# Editing a nanobody against the putative HAD-hydrolase yfnB

A proline in a short helix lay at the heart of the modeled nanobody site on the putative HAD-hydrolase yfnB from Lachnospiraceae. All structures and effects on binding described here were computed, and none was tested by experiment.

Target sequence: MCQLYQTSLGEDCTPIHDALRVCSILHERGYKVSIITNGRSTTQHSRLSHSELTPMISDLFISEELGCQKPKKEFFDAVFSKLQISVSKALVIGDSLTSDIIGGIQYGIDTCWFNPNGSDNTMSQAPTYEIKQLSELLSIL

Starting nanobody: EVQLVESGGGLVQTGDSLRLSCAASGSTISFPLMAWFRQAPGKQRELVARVWRNGNIDYADFAKVRFTISRDTAKQTVYLQMSSLRPEDTAVYYCAVVASYRAYWGQGTQVTVSS

Computed backbone of the complex, before any changes:
Amino acid sequence: MCQLYQTSLGEDCTPIHDALRVCSILHERGYKVSIITNGRSTTQHSRLSHSELTPMISDLFISEELGCQKPKKEFFDAVFSKLQISVSKALVIGDSLTSDIIGGIQYGIDTCWFNPNGSDNTMSQAPTYEIKQLSELLSIL
Amino acid sequence: EVQLVESGGGLVQTGDSLRLSCAASGSTISFPLMAWFRQAPGKQRELVARVWRNGNIDYADFAKVRFTISRDTAKQTVYLQMSSLRPEDTAVYYCAVVASYRAYWGQGTQVTVSS
């Protein structure tokens, strides 16, 4: 059910530690966590293989392997074809307004903007949720 | 500090069964997740199966029918029962656990299935 996008998380040691705790608790609540990423296959597999998150991740969806990228509809079509869940049971979590959030909104998925620095939303559409720390997901979900 | 000891690998023939064991030790009593991964020569490491603290289990597609994961919480041990082994199951099998917000990996145990 739950989607975690990882690129901004690697820039702050605290978010990585917090990500493991949050993912563990969300799984106990019945959520599954997958990664969606724009990038090259070899790079993204290497990043996950070196990440502490590897044992907790259900699926890794990489734009190069899918042949399309966020925010395009085709990317999310491929993701939901694999996940076999309805859009209403998913949440896109990410820091990128132009790929994660707009992609989720346009596809009809609930969105959670991870905005630790308090940047302004420059889009006309608003995400379903906005958080500054991953632990806030525990209050939402 | 968590330490992992894997055992049960070896050389077997097509159709054989093997049971892998991974005993975890350290100060942590309950692990949110215990898992088995494998890595064949020239391939990326891939999930085989994992068991969560609440009892939920996830299997890779290739493992769903032939492999069974289980954990013994009292012994802090995770098992992988592998049946009907095939040459393509040849790989180094790695145990993984999550504890204290870190992932820990075993050294790996070789499973070789001859035709």

Numbering runs sequentially along each chain, not by an antibody scheme. At the start, binder L33, F37, A96, V98, A103 and W105 surrounded that proline, target P55, while CDR2 reached target H27 and S58. Each mutant was built on the best design so far, called the template, and compared with it.

## 1. S100G

Binder S100, in CDR3, had no consistent contact with the target. Replacing it with glycine left predicted binding about the same, and the template was kept. G100 only grazed target L20 and R21, so little seemed to be gained or lost.

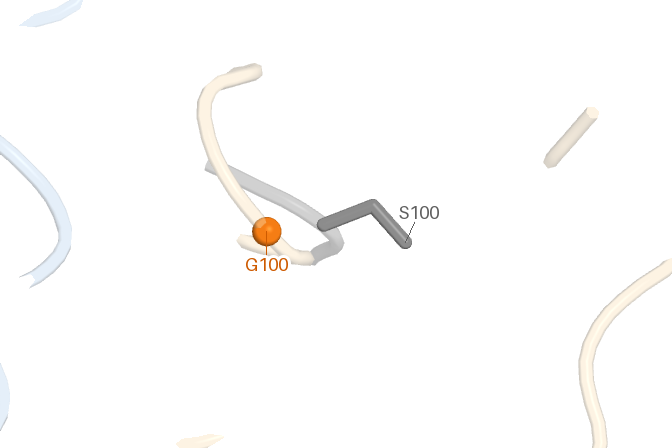
S100G, with the old side chain gray and the new one orange; target residues, blue in other close-ups, are too distant to be drawn. Throughout, dashed lines are the polar contacts of just the one model drawn; only those that persist from model to model count as bonds in the text.

## 2. Y101K

This edit put lysine in place of binder Y101, whose ring rested against target H17, L20 and R21. Predicted binding was stronger, and the mutant became the template. K101 merely brushed target L20, and binder A103 stopped packing against target E52. These contacts did not explain the gain.

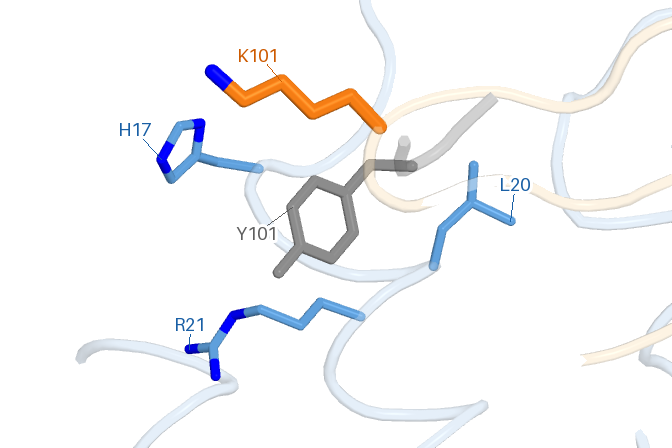
Y101K beside target H17, L20 and R21.

## 3. W52Y

Binder W52, in CDR2, lay against target H27 and M56. Tyrosine here was expected to hurt and was not kept. The mutant could not be placed reliably on the target, perhaps because the smaller ring covered this patch less well.

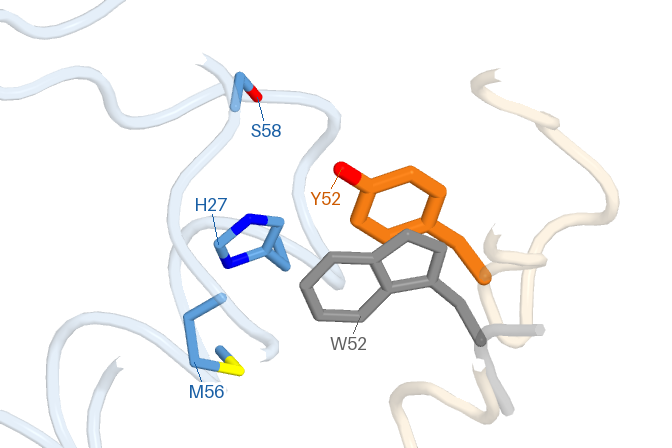
W52Y with target H27, M56 and S58.

## 4. R50G+N54S

Binder R50 hydrogen-bonded to target S58 and the backbone of P55 and I57, while binder N54 skimmed target H27. The pair of edits was predicted to weaken binding greatly and was dropped. No dependable pose emerged. Losing the arginine's bonds was the likelier cause, though neither edit was tested alone.

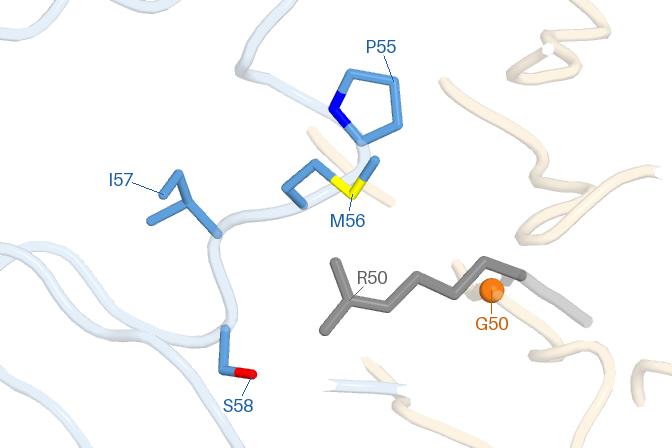
R50G near target P55, M56, I57 and S58.

## 5. P32E+N56D

Binder P32, in CDR1, sat against target S24, and binder N56, in CDR2, lightly touched target H27. Together the edits were expected to help, and both entered the template.

E32 hydrogen-bonded to target S24 and D56 to target H27, each also packing against its partner, and binder A103 regained its packing on target E52. Carboxylates accept hydrogen bonds well from serine and histidine, which may have outweighed placing E32 near the like charge of target E28.

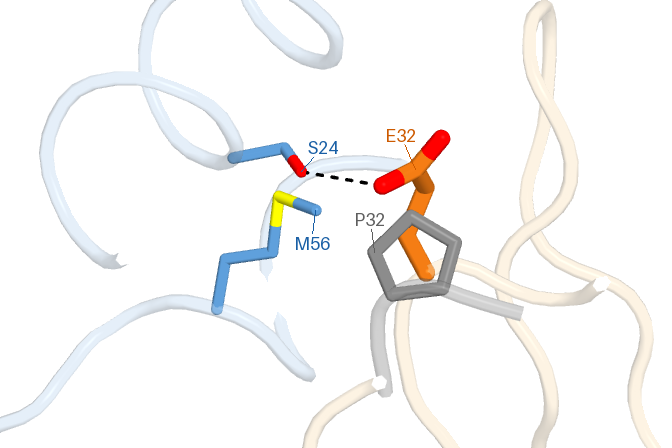
P32E with target S24 and M56.

## 6. R50Y

Tyrosine replaced binder R50, the partner of target P55, I57 and S58. Predicted binding was far weaker, so the template stood. The mutant had no trustworthy pose, plausibly because one hydroxyl could not replace arginine's several hydrogen-bond donors.

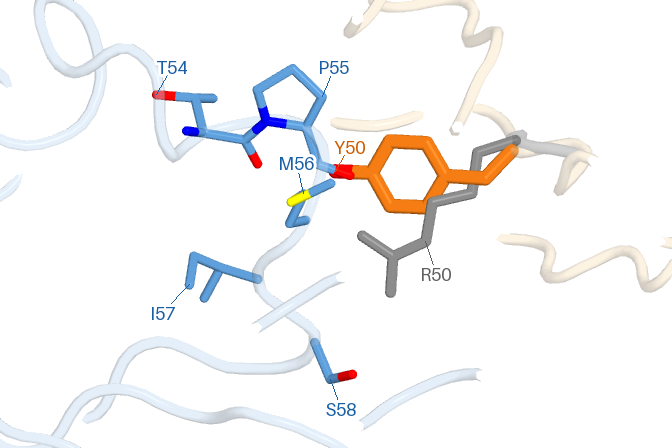
R50Y overlaid on the template's pose, with target T54 through S58.

## 7. L33F+A96P+V98I

Binder L33 and V98 packed against target P55 and M56, and binder A96 just reached P55. The three edits were expected to hurt badly and were discarded. The mutant's placement was uncertain. Larger side chains may have crowded the target's proline, or binder P96 may have distorted the base of CDR3.

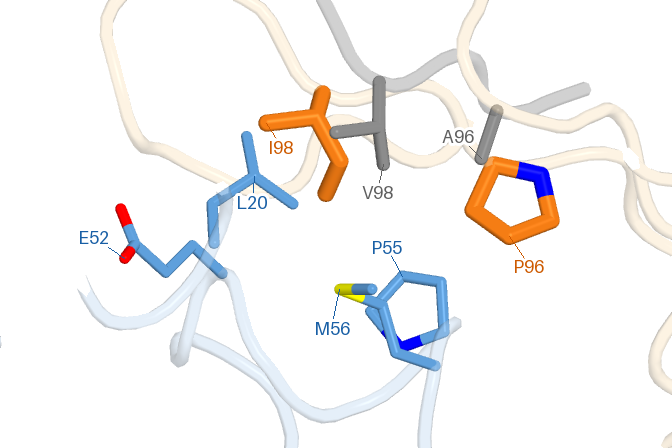
V98I and A96P with target L20, E52, P55 and M56.

## 8. D56N+K101Y+A103S

In the template, binder D56 hydrogen-bonded to target H27, and binder K101 leaned on target H17. Binder A103 packed against target E52 and P55, its backbone bonding to E52. Predicted binding was essentially unchanged, and the template stayed.

N56 lost the bond to target H27, Y101 lay on target L20 and R21, and S103 added hydrogen bonds to target E52. Elsewhere, binder W52 gained a bond to target H27, while binder E32 lost its bond to target S24 and its closeness to E28. Gains and losses apparently canceled.

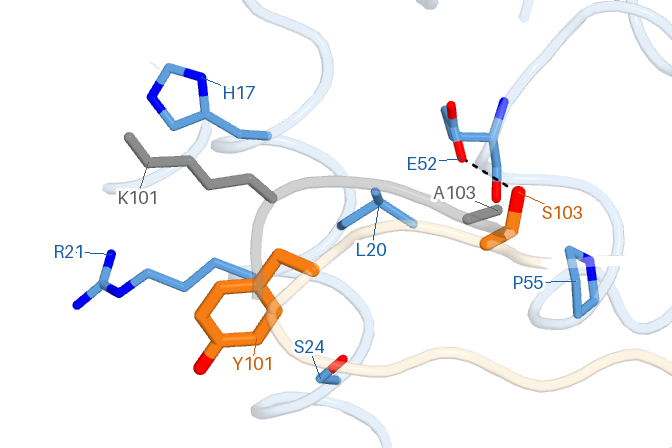
A103S and K101Y with target H17, L20, R21, S24, E52 and P55.

## 9. A103S

Here the only edit was serine for binder A103, which touched target E52 and P55. It was predicted to weaken binding sharply and was not adopted. No reliable pose was found. Since mutant 8 had tolerated the same serine, its effect seemed to depend on the accompanying edits.

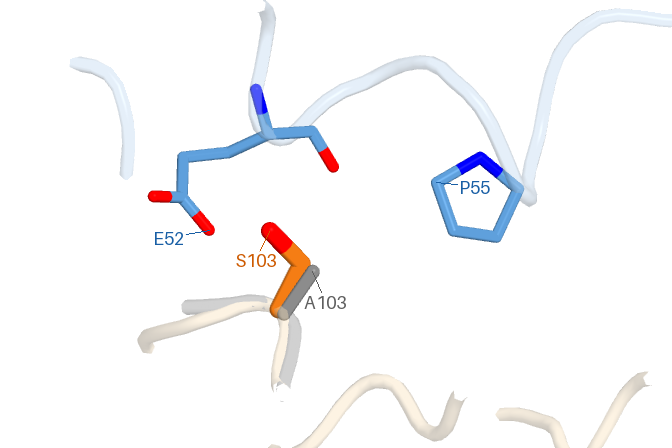
A103S overlaid on the template's pose, with target E52 and P55.

## 10. R50Y+R53P

Binder R50 bonded to target P55, I57 and S58, whereas binder R53 scarcely reached target E28. With both replaced, predicted binding was much weaker, and the mutant was set aside. Its pose was unresolved. R50Y alone had done similar damage, so the proline's share was unknown.

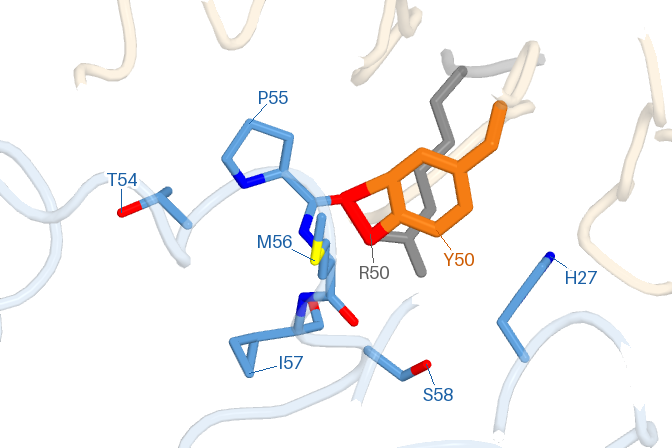
R50Y with target H27 and T54 through S58.

## 11. L33M+R50H+A99M

Binder L33 rested on target P55 and M56, binder R50 bonded to target P55, I57 and S58, and binder A99 grazed target L20. The combination was expected to hurt greatly and was rejected.

M33 preserved the packing and M99 made no lasting contact, while H50 bonded only to the backbone of target P55. Bonds from binder R45 to target S49 and binder D56 to target H27 vanished, although binder W52 gained one to H27. Histidine was probably too short to span arginine's partners, but its effect was not isolated.

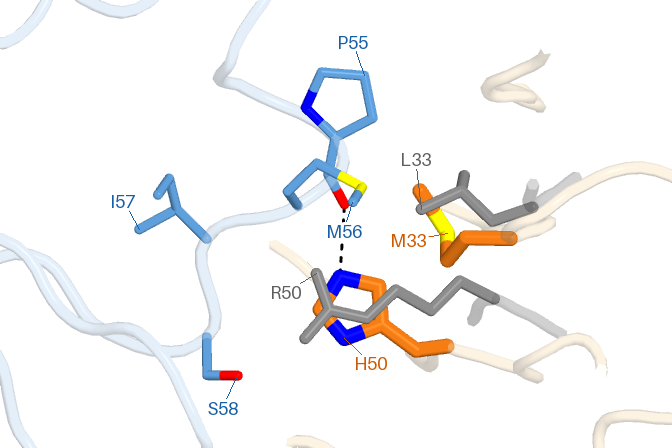
R50H and L33M with target P55 through S58.

## 12. S100L

Binder S100 now made glancing contact with target H17 and L20. Leucine was predicted to strengthen binding and was carried forward. L100 packed against target R21, while binder A103 lost its packing on target P55. The leucine may have benefited from covering the nonpolar stem of the arginine.

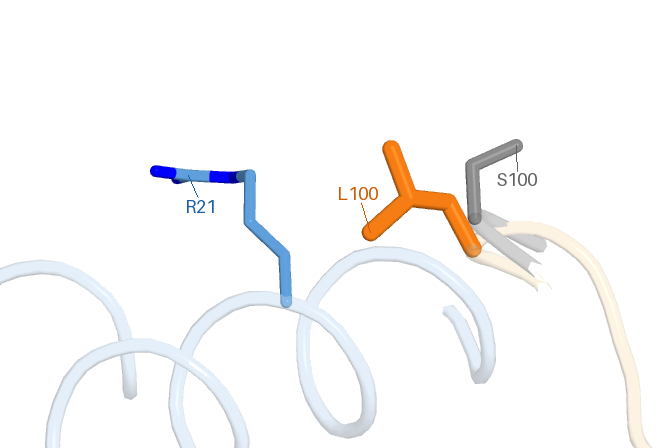
S100L beside target R21.

## 13. R50Y

In this template, binder R50 bonded to target S58 and the backbone of P55, M56 and I57. With tyrosine, predicted binding was again far weaker, and arginine stayed. No convincing pose formed, suggesting that L100 could not compensate for the missing bonds.

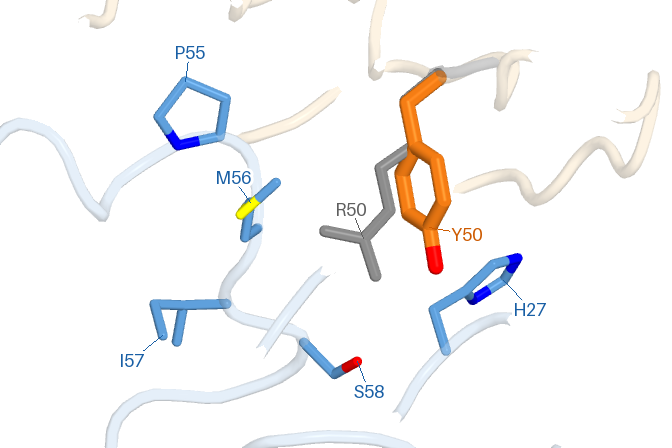
R50Y overlaid on the template's pose, with target H27 and P55 through S58.

## 14. W52D

Aspartate replaced binder W52, which covered target H27 and M56. The edit was expected to hurt severely and was discarded. The binder's position became uncertain, probably because a small, charged side chain could not supply the indole's broad nonpolar face.

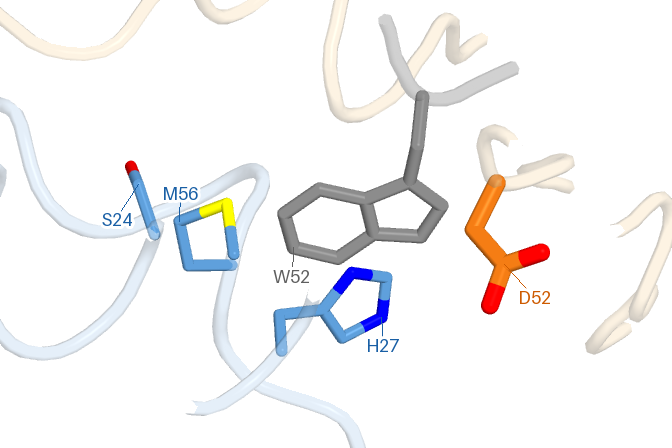
W52D with target S24, H27 and M56.

## 15. L100Y+A103I

Binder L100 lay against target R21, and binder A103 against target E52, to which its backbone also bonded. These edits were predicted to weaken binding greatly, and neither was kept. The mutant lacked a reliable pose. Added bulk at either position might have displaced CDR3.

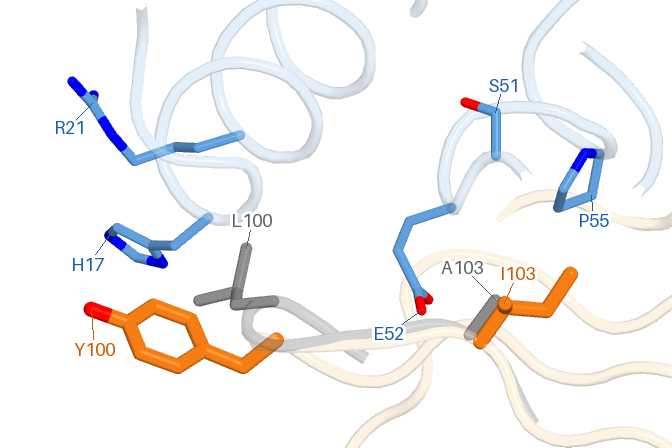
A103I and L100Y with target H17, R21, S51, E52 and P55.

## 16. R50I

Isoleucine took the place of binder R50, which bonded along target P55 through S58. Predicted binding was far weaker, leaving the template unchanged. The complex could not be modeled with confidence, presumably because a hydrocarbon side chain offered those polar groups no hydrogen bonds.

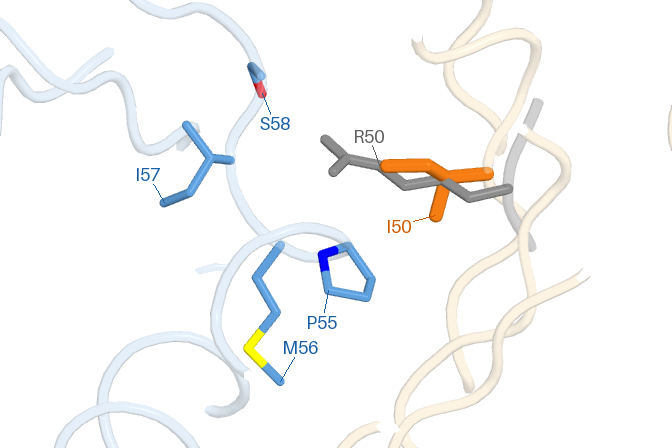
R50I with target P55 through S58.

## 17. T28N+L100N+K101W

Binder T28 had no regular target contact, binder L100 rested on target R21, and binder K101 brushed target L20. Predicted binding was stronger, and all three edits joined the template.

Neither asparagine held a steady contact, but W101 spread across target H17, L20, R21 and S24. Binder R102 gained a salt bridge to target E52, while binder E32 lost its packing on target S24. The indole's reach along the helix was a plausible source of the gain, though no mutant tested it alone.

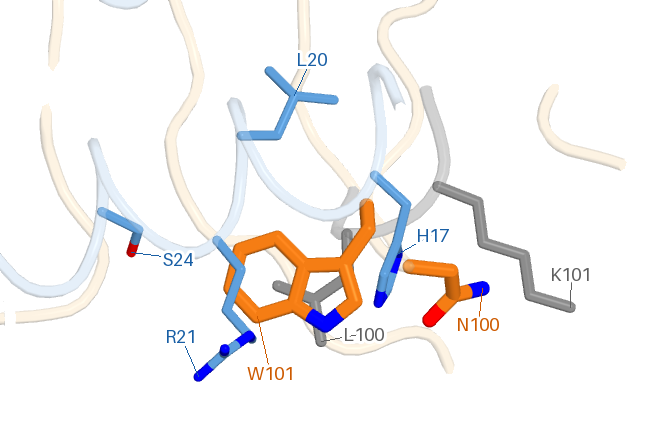
K101W and L100N with target H17, L20, R21 and S24.

## 18. W52Y

Binder W52 still bridged target H27 and M56. In this template, tyrosine was expected to hurt greatly and was not retained. Y52 packed against H27 but no longer M56, suggesting that the smaller ring could not span both. Binder W101 also lost target L20, and binder E32 traded its hydrogen bond to target S24 for packing.

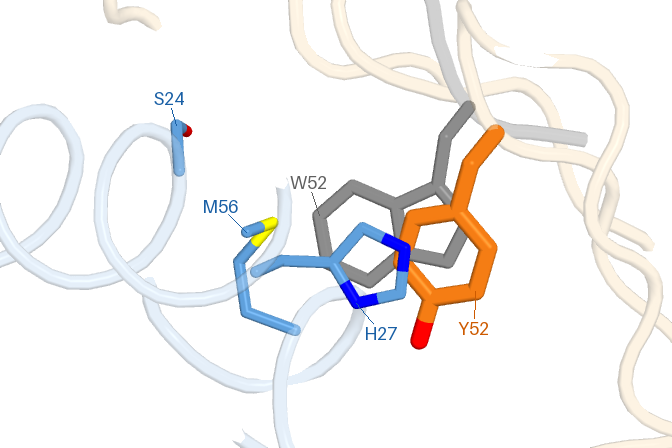
W52Y with target S24, H27 and M56.

## The final design

Mutant 17 was the best overall, with far stronger predicted binding than the start and a confidently modeled interface. Relative to the start, it carried T28N+P32E+N56D+S100N+Y101W.

Final sequence: EVQLVESGGGLVQTGDSLRLSCAASGSNISFELMAWFRQAPGKQRELVARVWRNGDIDYADFAKVRFTISRDTAKQTVYLQMSSLRPEDTAVYYCAVVANWRAYWGQGTQVTVSS

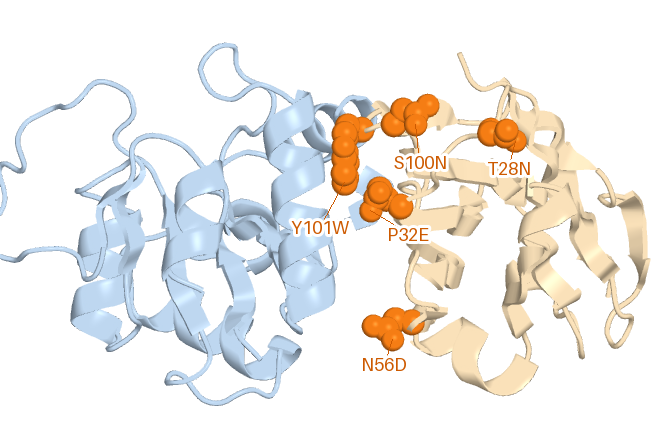
The final complex, with the target pale blue, the binder pale orange and side chains that differ from the start as orange spheres.

## What this target wanted from a binder

The predictions favored arginine at binder position 50, bonding to target S58 and the nearby backbone, and tryptophan at binder position 52, spanning target H27 and M56. Every mutant that replaced either had weaker predicted binding. Binder L33, F37, V98 and W105 supplied a nonpolar cradle for target P55.

Around this core, the models favored carboxylates at binder positions 32 and 56, introduced together, facing target S24 and H27. The best design also laid binder W101 along the helix from target H17 to S24, and held target E52 with binder R102 and the backbone of A103. Binder position 100 accepted several side chains.

The predictions argued against combining extra bulk with a proline in the cradle, and against enlarging binder positions 100 and 103 together. Alanine was the safest choice at 103, where serine was tolerated only alongside other edits.